The target was a DUF4369 domain-containing protein from Bacteroidales, and the sequence used may be just one domain of it. Its site spanned several helices, along with neighbouring strands and loops.

Target sequence: MQKVYCFITLLFMLSCASFESKYIIEGKLKGKTYDGEFIYLVPVEGATAETVDSVQIKDGAFRFEGDASVPSICILRTRPLLRMELQELLVVTEPGTISVILDTESSAKGTPQNEALQLWKEQKRNSDFAYTNINQQLLEADESKKKELKKLQMKYDKEYSNFNYNFVKQYKHTAVGEFVYKMTGFSFTPEQKKELNSL

Starting binder, a 113-residue nanobody: EVQLVESGGGVVQPGGSLRLSCVASRITLRMELIAWYRQTPGNQRDWLATIFGDGTTSYADSVKGRFTVSRDNAKNTVYLQMNSLRPEDTALYYCRDFLRGYWGQGTLVTVSS

Backbone model:
Amino acid sequence: MQKVYCFITLLFMLSCASFESKYIIEGKLKGKTYDGEFIYLVPVEGATAETVDSVQIKDGAFRFEGDASVPSICILRTRPLLRMELQELLVVTEPGTISVILDTESSAKGTPQNEALQLWKEQKRNSDFAYTNINQQLLEADESKKKELKKLQMKYDKEYSNFNYNFVKQYKHTAVGEFVYKMTGFSFTPEQKKELNSL
Amino acid sequence: EVQLVESGGGVVQPGGSLRLSCVASRITLRMELIAWYRQTPGNQRDWLATIFGDGTTSYADSVKGRFTVSRDNAKNTVYLQMNSLRPEDTALYYCRDFLRGYWGQGTLVTVSS
């Protein structure tokens, strides 16, 4: 009994340590049209020749792996002419296997911060769409309609700011939480910033 | 359609300065990750600098200390201040909305003796 526990515990510890030190990105594309093209994994900050990784697409797939001891925000990208067909994708290099689909709307899943980042990107897209719609209407609006549209815009601003505040609160002390705070934290109240700093 | 427009390029002597502007239409830059790139003929676009919504910045080693990125959200504008310019800084300069993938048309900077 105790010897069996020791073996299980040791094997479990070895698995955990190995898992926590590496990220794996497994990417898929539709078909094989892009075979032979390069995919680049580029840090959002501080990219150098030493920090940019690259692989070739083979059989409609690609794979990255690397050190995940310090998770960071990176982007998966192709050469510029392909970016209309293969949307560049933000990923977090956190421990585990990240499943990626590159398409006109790209996505990542399979690890906690990448799933959170995917949900955040989808909410941002919805917010951007709503803003663009209002701005289009403002171009043709009379003064009465402008007042109504600006009030609606303020409502959407508040809702999106609250979403981001709750996101940063939930993901405090993570790479994805820090990223979203950098992106959106200017919209938080002093009280909200004080609360976030006390976590 | 969404447009990013760079301006402020021109011809300058080595050691000179230029300030580039990136103005957006139909989108608000206040919540965007904006980056500056440059490109010489036959090469891919090189990242230079990034600015976050909160004003936090990062720079490529080749321009650190010489270039400063900033933003003015009231004017919906991001700036690139370029000091101590060198002939190798001659390039077409672009701003980019990183998350949405929009590029400007570029503004040409020529540094010649």

Residues were numbered sequentially along each chain, with no antibody numbering scheme. All structures and binding outcomes here were computed predictions, and none was measured.

Trial 1 made F52V in CDR2. If tested, the variant would be expected to come out behind the starting design. Valine replaced an aromatic ring with a small branched side chain, but neither design could be placed confidently on the target, so no contact explained the difference.

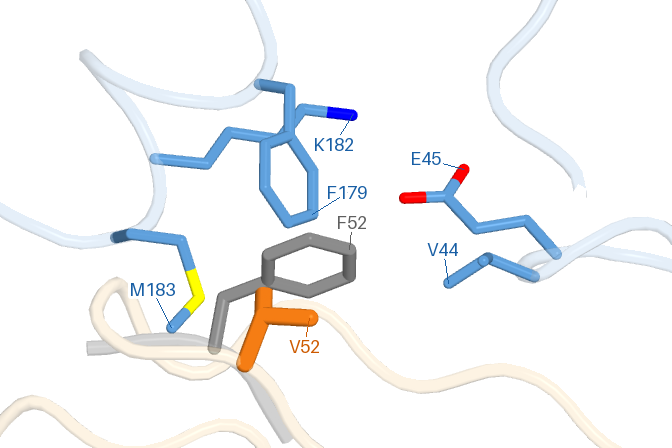
F52V near target Val44, Glu45, Phe179, Lys182 and Met183, with the old side chain gray, the new one orange and target residues blue. Throughout, dashed lines are the polar contacts of just the one model drawn; a bond that most other predictions lack is treated as absent in the text.

Trial 2 combined R30T and M31D in CDR1. The variant was predicted to bind less tightly than the starting design, still the best design so far. The pair made the loop more negative, but the pose remained uncertain and neither mutation could be singled out.

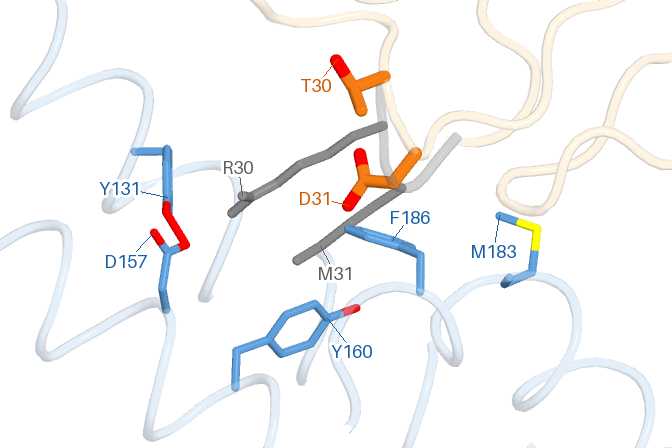
R30T and M31D near target Tyr131, Asp157, Tyr160, Met183 and Phe186.

Trial 3 made I27S in CDR1. In the modelled complex, the variant bound far more favorably than the starting design and became the best design so far. A confident pose now appeared, although binder Ser27 made no lasting contact with the target. The effect was probably indirect, perhaps because a small polar residue let CDR1 take a different shape.

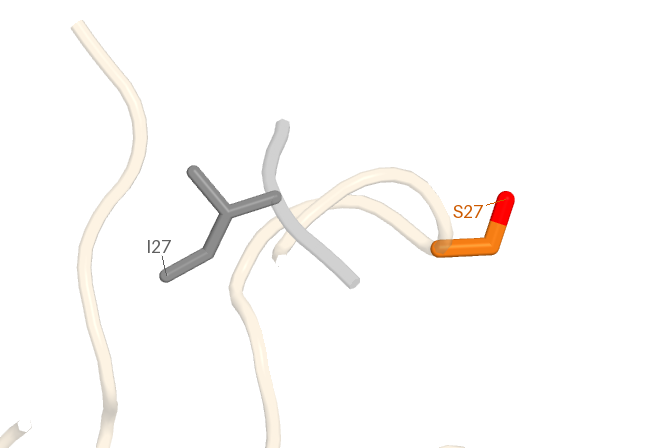
I27S, with the old binder laid onto the new pose and no target residue close enough to draw.

Trial 4 combined D54L in CDR2 with R96K in CDR3. Predicted binding improved, and both mutations were carried forward. Binder Leu54 kept the backbone hydrogen bond and packing that aspartate had with target Lys182, and also lay against Tyr181, Gly185 and Phe186, a patch suited to a nonpolar side chain. Binder Lys96 kept the salt bridge to target Glu88 and stayed near the positive Arg77, but was clear of Arg83. Either change could have helped.

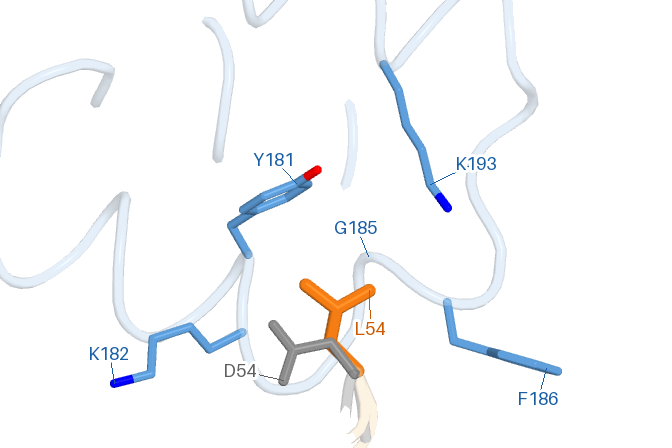
D54L beside target Tyr181, Lys182, Gly185, Phe186 and Lys193.

Trial 5 made E32K in CDR1. In a test, it would be expected to fall far behind the best design so far. Binder Glu32 had formed a salt bridge with target Lys124, hydrogen-bonded to Tyr160 and packed against Tyr160 and Met183. With lysine there, the model no longer settled on a reliable pose. Reversing the charge probably turned attraction to target Lys124 into repulsion.

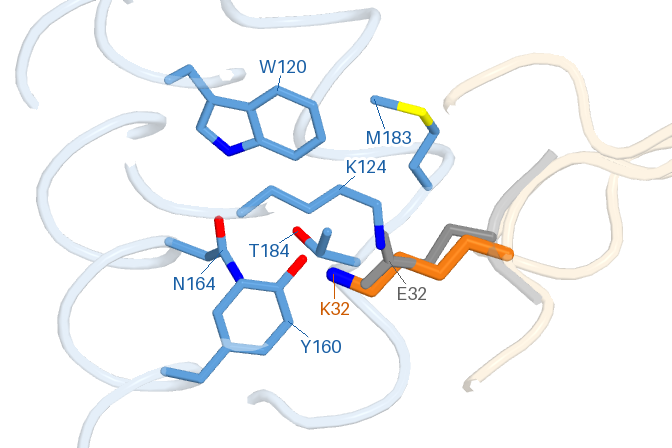
E32K laid onto the earlier design's pose, near target Trp120, Lys124, Tyr160, Asn164, Met183 and Thr184.

Trial 6 made G53S in CDR2. The variant was predicted to bind less tightly than the best design so far. Binder Gly53 had made a backbone-to-backbone hydrogen bond with target Lys182, whereas serine bonded to the backbone of Lys182 and Met183. Elsewhere, binder Glu32 lost its hydrogen bond to target Tyr160 and approached the negative Asp128, and binder Leu33 left target Val44. Fitting in a side chain may have disturbed the neighbouring CDR1.

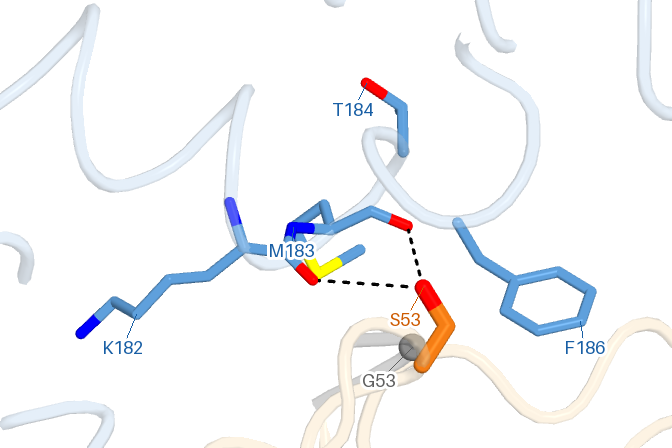
G53S beside target Lys182, Met183, Thr184 and Phe186.

Trial 7 made E32Y. In the modelled complex, the variant bound far less favorably than the best design so far. Tyrosine is bulky and could not replace the salt bridge from binder Glu32 to target Lys124, and the pose again became uncertain. Since a neutral residue fared badly as well as a positive one, the acidic side chain itself appeared to matter.

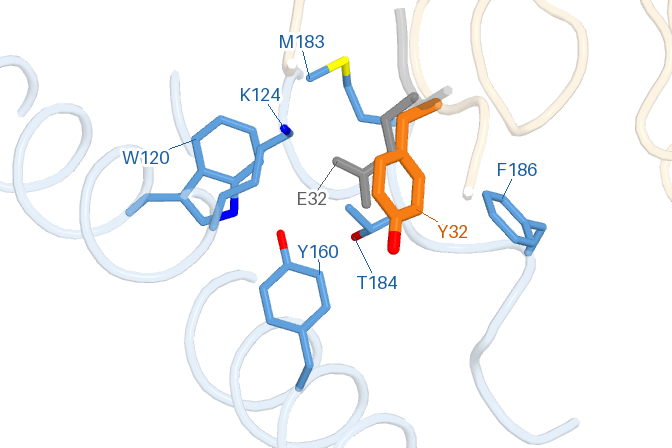
E32Y near target Trp120, Lys124, Tyr160, Met183, Thr184 and Phe186.

Trial 8 made F98V in CDR3. Predicted binding improved, and the variant became the best design so far. Binder Phe98 had rested against target Val44, while valine met Ile75 on a target strand instead. Binder Thr50 also gained packing against target Glu45. The smaller hydrophobic side chain may have let the surfaces settle together more closely.

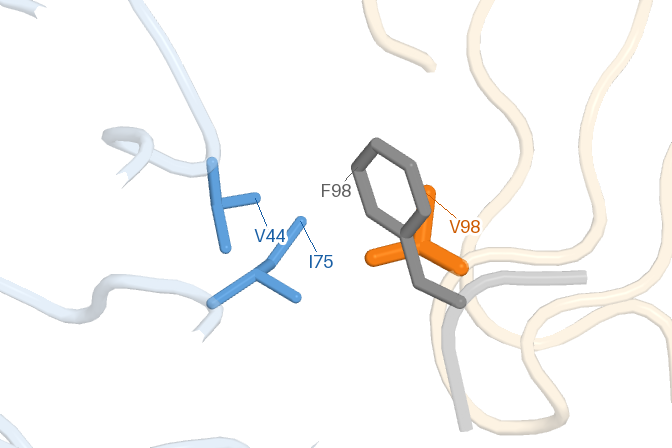
F98V beside target Val44 and Ile75.

Trial 9 combined R26P in CDR1 with R100S in CDR3. If tested, the variant would be expected to finish level with the best design so far, and it was not kept. Binder position 26 had no stable contact before or after. Binder Arg100 had a salt bridge to target Asp128 but also sat near the positive Lys124, and serine engaged neither. The lost attraction and the relieved repulsion may have cancelled.

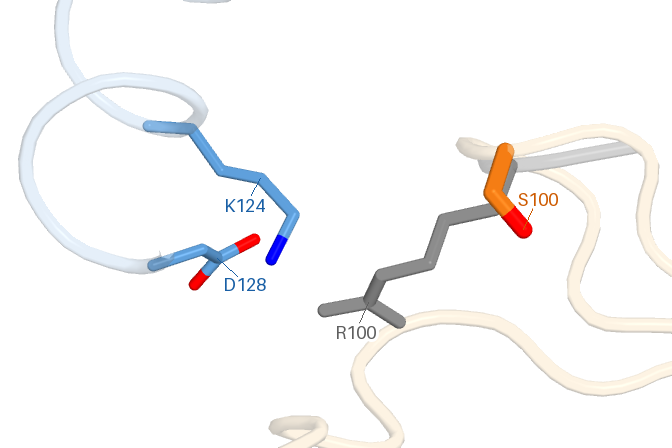
R100S beside target Lys124 and Asp128.

Trial 10 combined G53A and T56N in CDR2. The variant was predicted to bind about as tightly as the best design so far, which stayed in place. Binder Ala53 traded glycine's backbone bond to target Lys182 for packing on Met183, and Asn56 lay against target Lys182 as threonine had. Binder Glu32 again lost its bond to target Tyr160 and neared Asp128, so that shift alone did not explain the serine result. New framework contacts, from binder Gln44 to target Tyr40 and binder Arg45 to target Pro80, may have compensated.

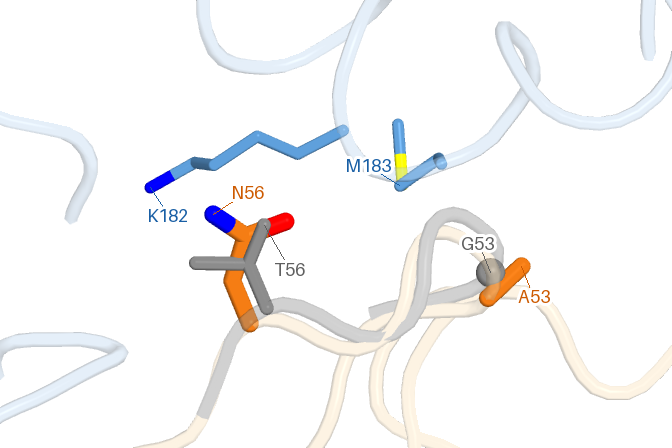
G53A and T56N beside target Lys182 and Met183.

Trial 11 made L33V in CDR1. In the modelled complex, the variant bound about as favorably as the best design so far and was set aside. Binder Leu33 had touched the hydrophobic target residues Val44, Phe179 and Met183, but the shorter valine reached only Met183. Binder Glu32 also neared target Asp128. These costs were perhaps offset as binder Val98 picked up target Val44 and binder Gln44 hydrogen-bonded to target Tyr40.

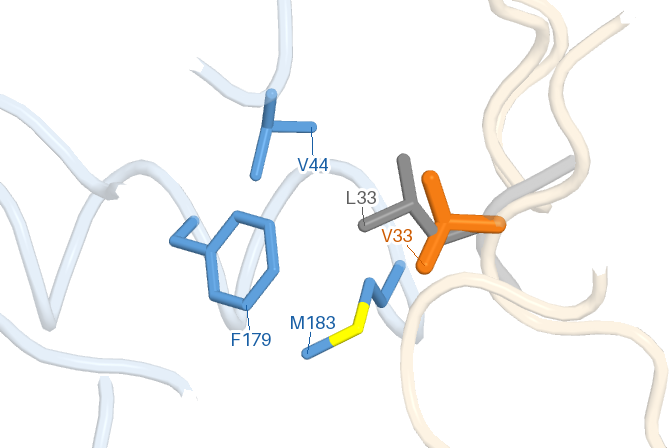
L33V beside target Val44, Phe179 and Met183.

Trial 12 combined R30S with L54D. Predicted binding was essentially unchanged, and neither mutation was kept. Binder Arg30 had formed salt bridges with target Asp128 and Asp157, hydrogen-bonded to Ser127 and packed on Tyr160, and serine retained none of this. Binder Asp54 held on to target Lys182 but gave up Tyr181, Gly185 and Phe186. The only gain was binder Arg45 against target Pro80, so the contacts did not readily explain the level result.

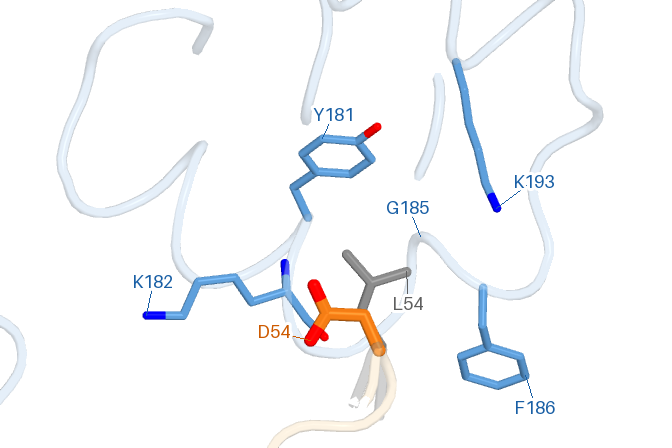
L54D beside target Tyr181, Lys182, Gly185, Phe186 and Lys193.

Trial 13 combined L29I and R30M in CDR1. In a test, the variant would be expected to match the best design so far, and it was not carried forward. Binder Leu29 had only grazed target Asp128, whereas isoleucine packed on Tyr131. Binder Met30 exchanged arginine's polar network for contact with target Phe186, and binder Leu99 lost target Lys124. The new hydrophobic packing may have made up for the salt bridges.

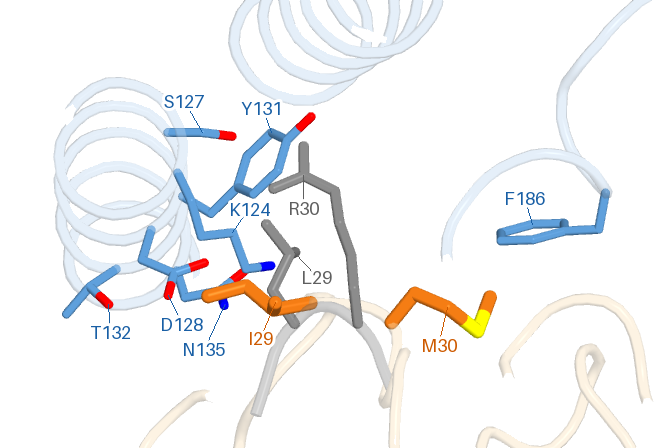
L29I and R30M near target Lys124, Ser127, Asp128, Tyr131, Thr132, Asn135 and Phe186.

Trial 14 combined L33I with F52I. The variant was predicted to bind far less tightly than the best design so far. Binder Ile33 kept leucine's partners. Binder Phe52 had packed against target Glu45, Phe179, Lys182 and Met183, and isoleucine lost Phe179 while gaining Val44. Its CDR2 neighbours loosened too: Thr50 lost its packing on target Glu45, Gly53 its bond to target Lys182, and Leu54 its contact with target Tyr181. Loss of the aromatic ring was a plausible cause, in keeping with F52V, but the two mutations were not separated.

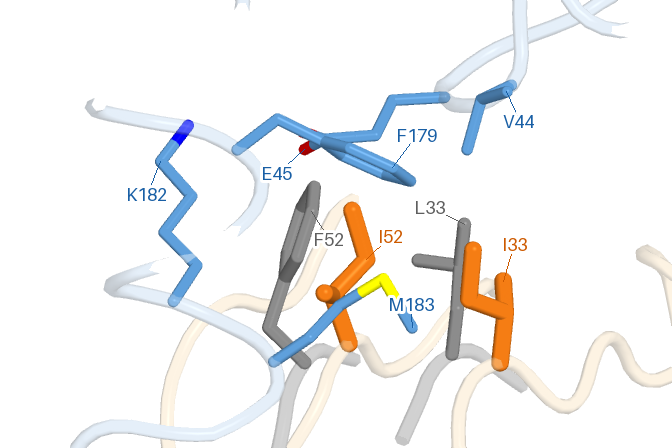
L33I and F52I beside target Val44, Glu45, Phe179, Lys182 and Met183.

Trial 15 made K96R, restoring the original residue. In the modelled complex, the variant bound less favorably than the best design so far. Binder Arg96 sat near target Arg83 as well as Arg77, and this time made no salt bridge to Glu88. Binder Trp47 and Thr50 lost their packing on target Glu45, and Thr50 its bond to the target Val44 backbone. The longer arginine probably met more repulsion, suggesting that lysine had contributed to the gain in trial 4.

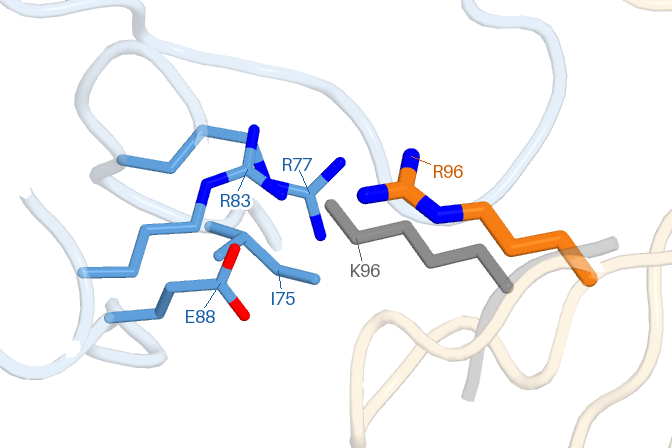
K96R beside target Ile75, Arg77, Arg83 and Glu88.

Trial 16 made L29Y. Predicted binding stayed about the same, and the mutation was not kept. Binder Leu29 had just brushed target Asp128, and tyrosine found no consistent partner, although binder Thr28 gained a hydrogen bond to target Asn135. The position seemed to lie at the tolerant rim of the interface.

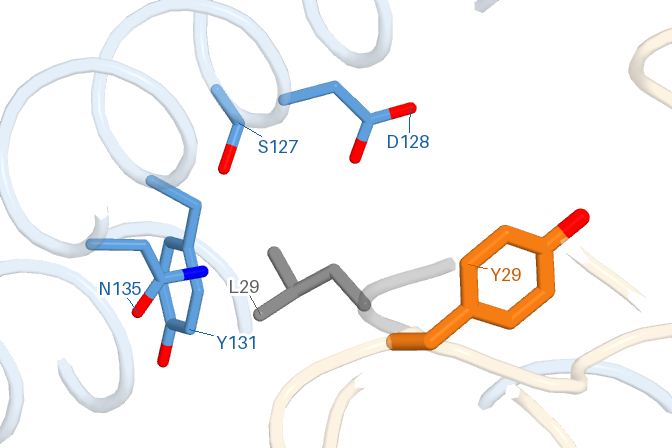
L29Y near target Ser127, Asp128, Tyr131 and Asn135.

Trial 17 made G53V. If tested, it would be expected to trail the best design so far. Like alanine, binder Val53 gave up the backbone bond to target Lys182 and packed on Met183. Binder Arg30 also lost target Ser127, Asp128 and Tyr160, and binder Glu32 neared target Asp128. New packing of binder Asn73 on target Phe186 and binder Val98 on target Val44 did not make up the difference. With serine also unfavorable, there seemed to be little room for anything beyond a methyl group.

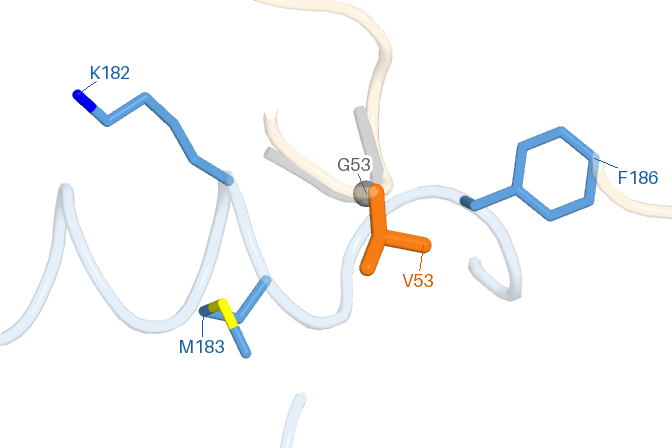
G53V beside target Lys182, Met183 and Phe186.

Trial 18 made R26V. The variant was predicted to bind about as tightly as the best design so far and was not kept. Neither side chain at binder position 26 held a contact with the target, which probably explained the indifference. Binder Arg45 gained packing on target Pro80 with no evident benefit.

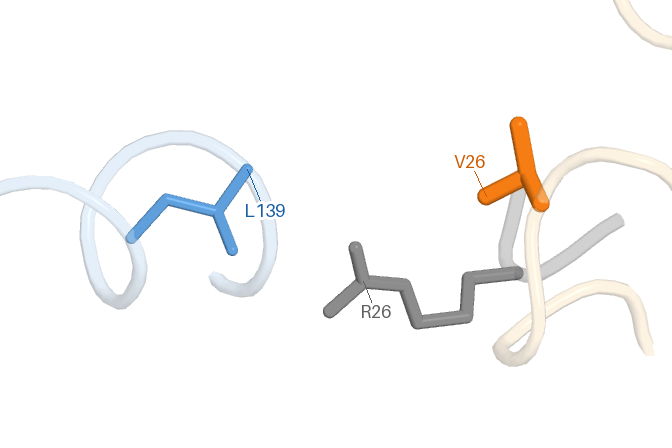
R26V near target Leu139.

The best design overall came from trial 8 and carried I27S, D54L, R96K and F98V. It had a confident modelled interface and was predicted to bind far better than the starting design.

Final sequence: EVQLVESGGGVVQPGGSLRLSCVASRSTLRMELIAWYRQTPGNQRDWLATIFGLGTTSYADSVKGRFTVSRDNAKNTVYLQMNSLRPEDTALYYCKDVLRGYWGQGTLVTVSS

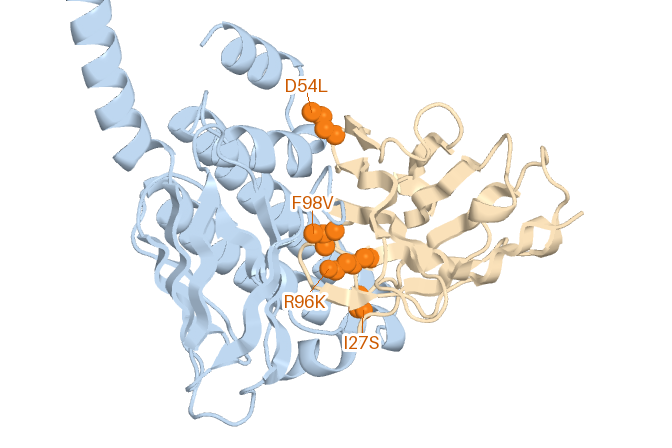
The whole final complex, with the target pale blue, the binder pale orange and the side chains that differ from the start as orange spheres.

The predictions favored a binder that paired an acidic anchor with close hydrophobic packing. The anchor was binder Glu32, facing target Lys124 and Tyr160. The packing came from binder Leu33 and the aromatic Phe52 over target Phe179 and Met183, with Gly53 and Leu54 bonded to the target Lys182 backbone. Binder Trp47, Thr50 and Ser58 held the target loop around Glu45, and binder Leu99 lay against target Trp120, Lys124 and Met183, though none of these was varied. In CDR3, the predictions favored a compact valine at 98 against target Ile75 and lysine at 96 facing target Glu88. They also strongly favored serine over isoleucine at binder position 27, outside the contact surface.

Binder positions 26 and 29 were tolerant, and Leu33 could be shortened to valine. Arg30, Leu54 and Arg100 could each be replaced in paired mutations at little predicted cost, despite their contacts. The changes to avoid in the binder, by these predictions, were lysine or tyrosine at 32, serine or valine at 53, arginine or phenylalanine in place of Lys96 and Val98 respectively, and, less certainly, a branched aliphatic side chain in place of the ring at 52.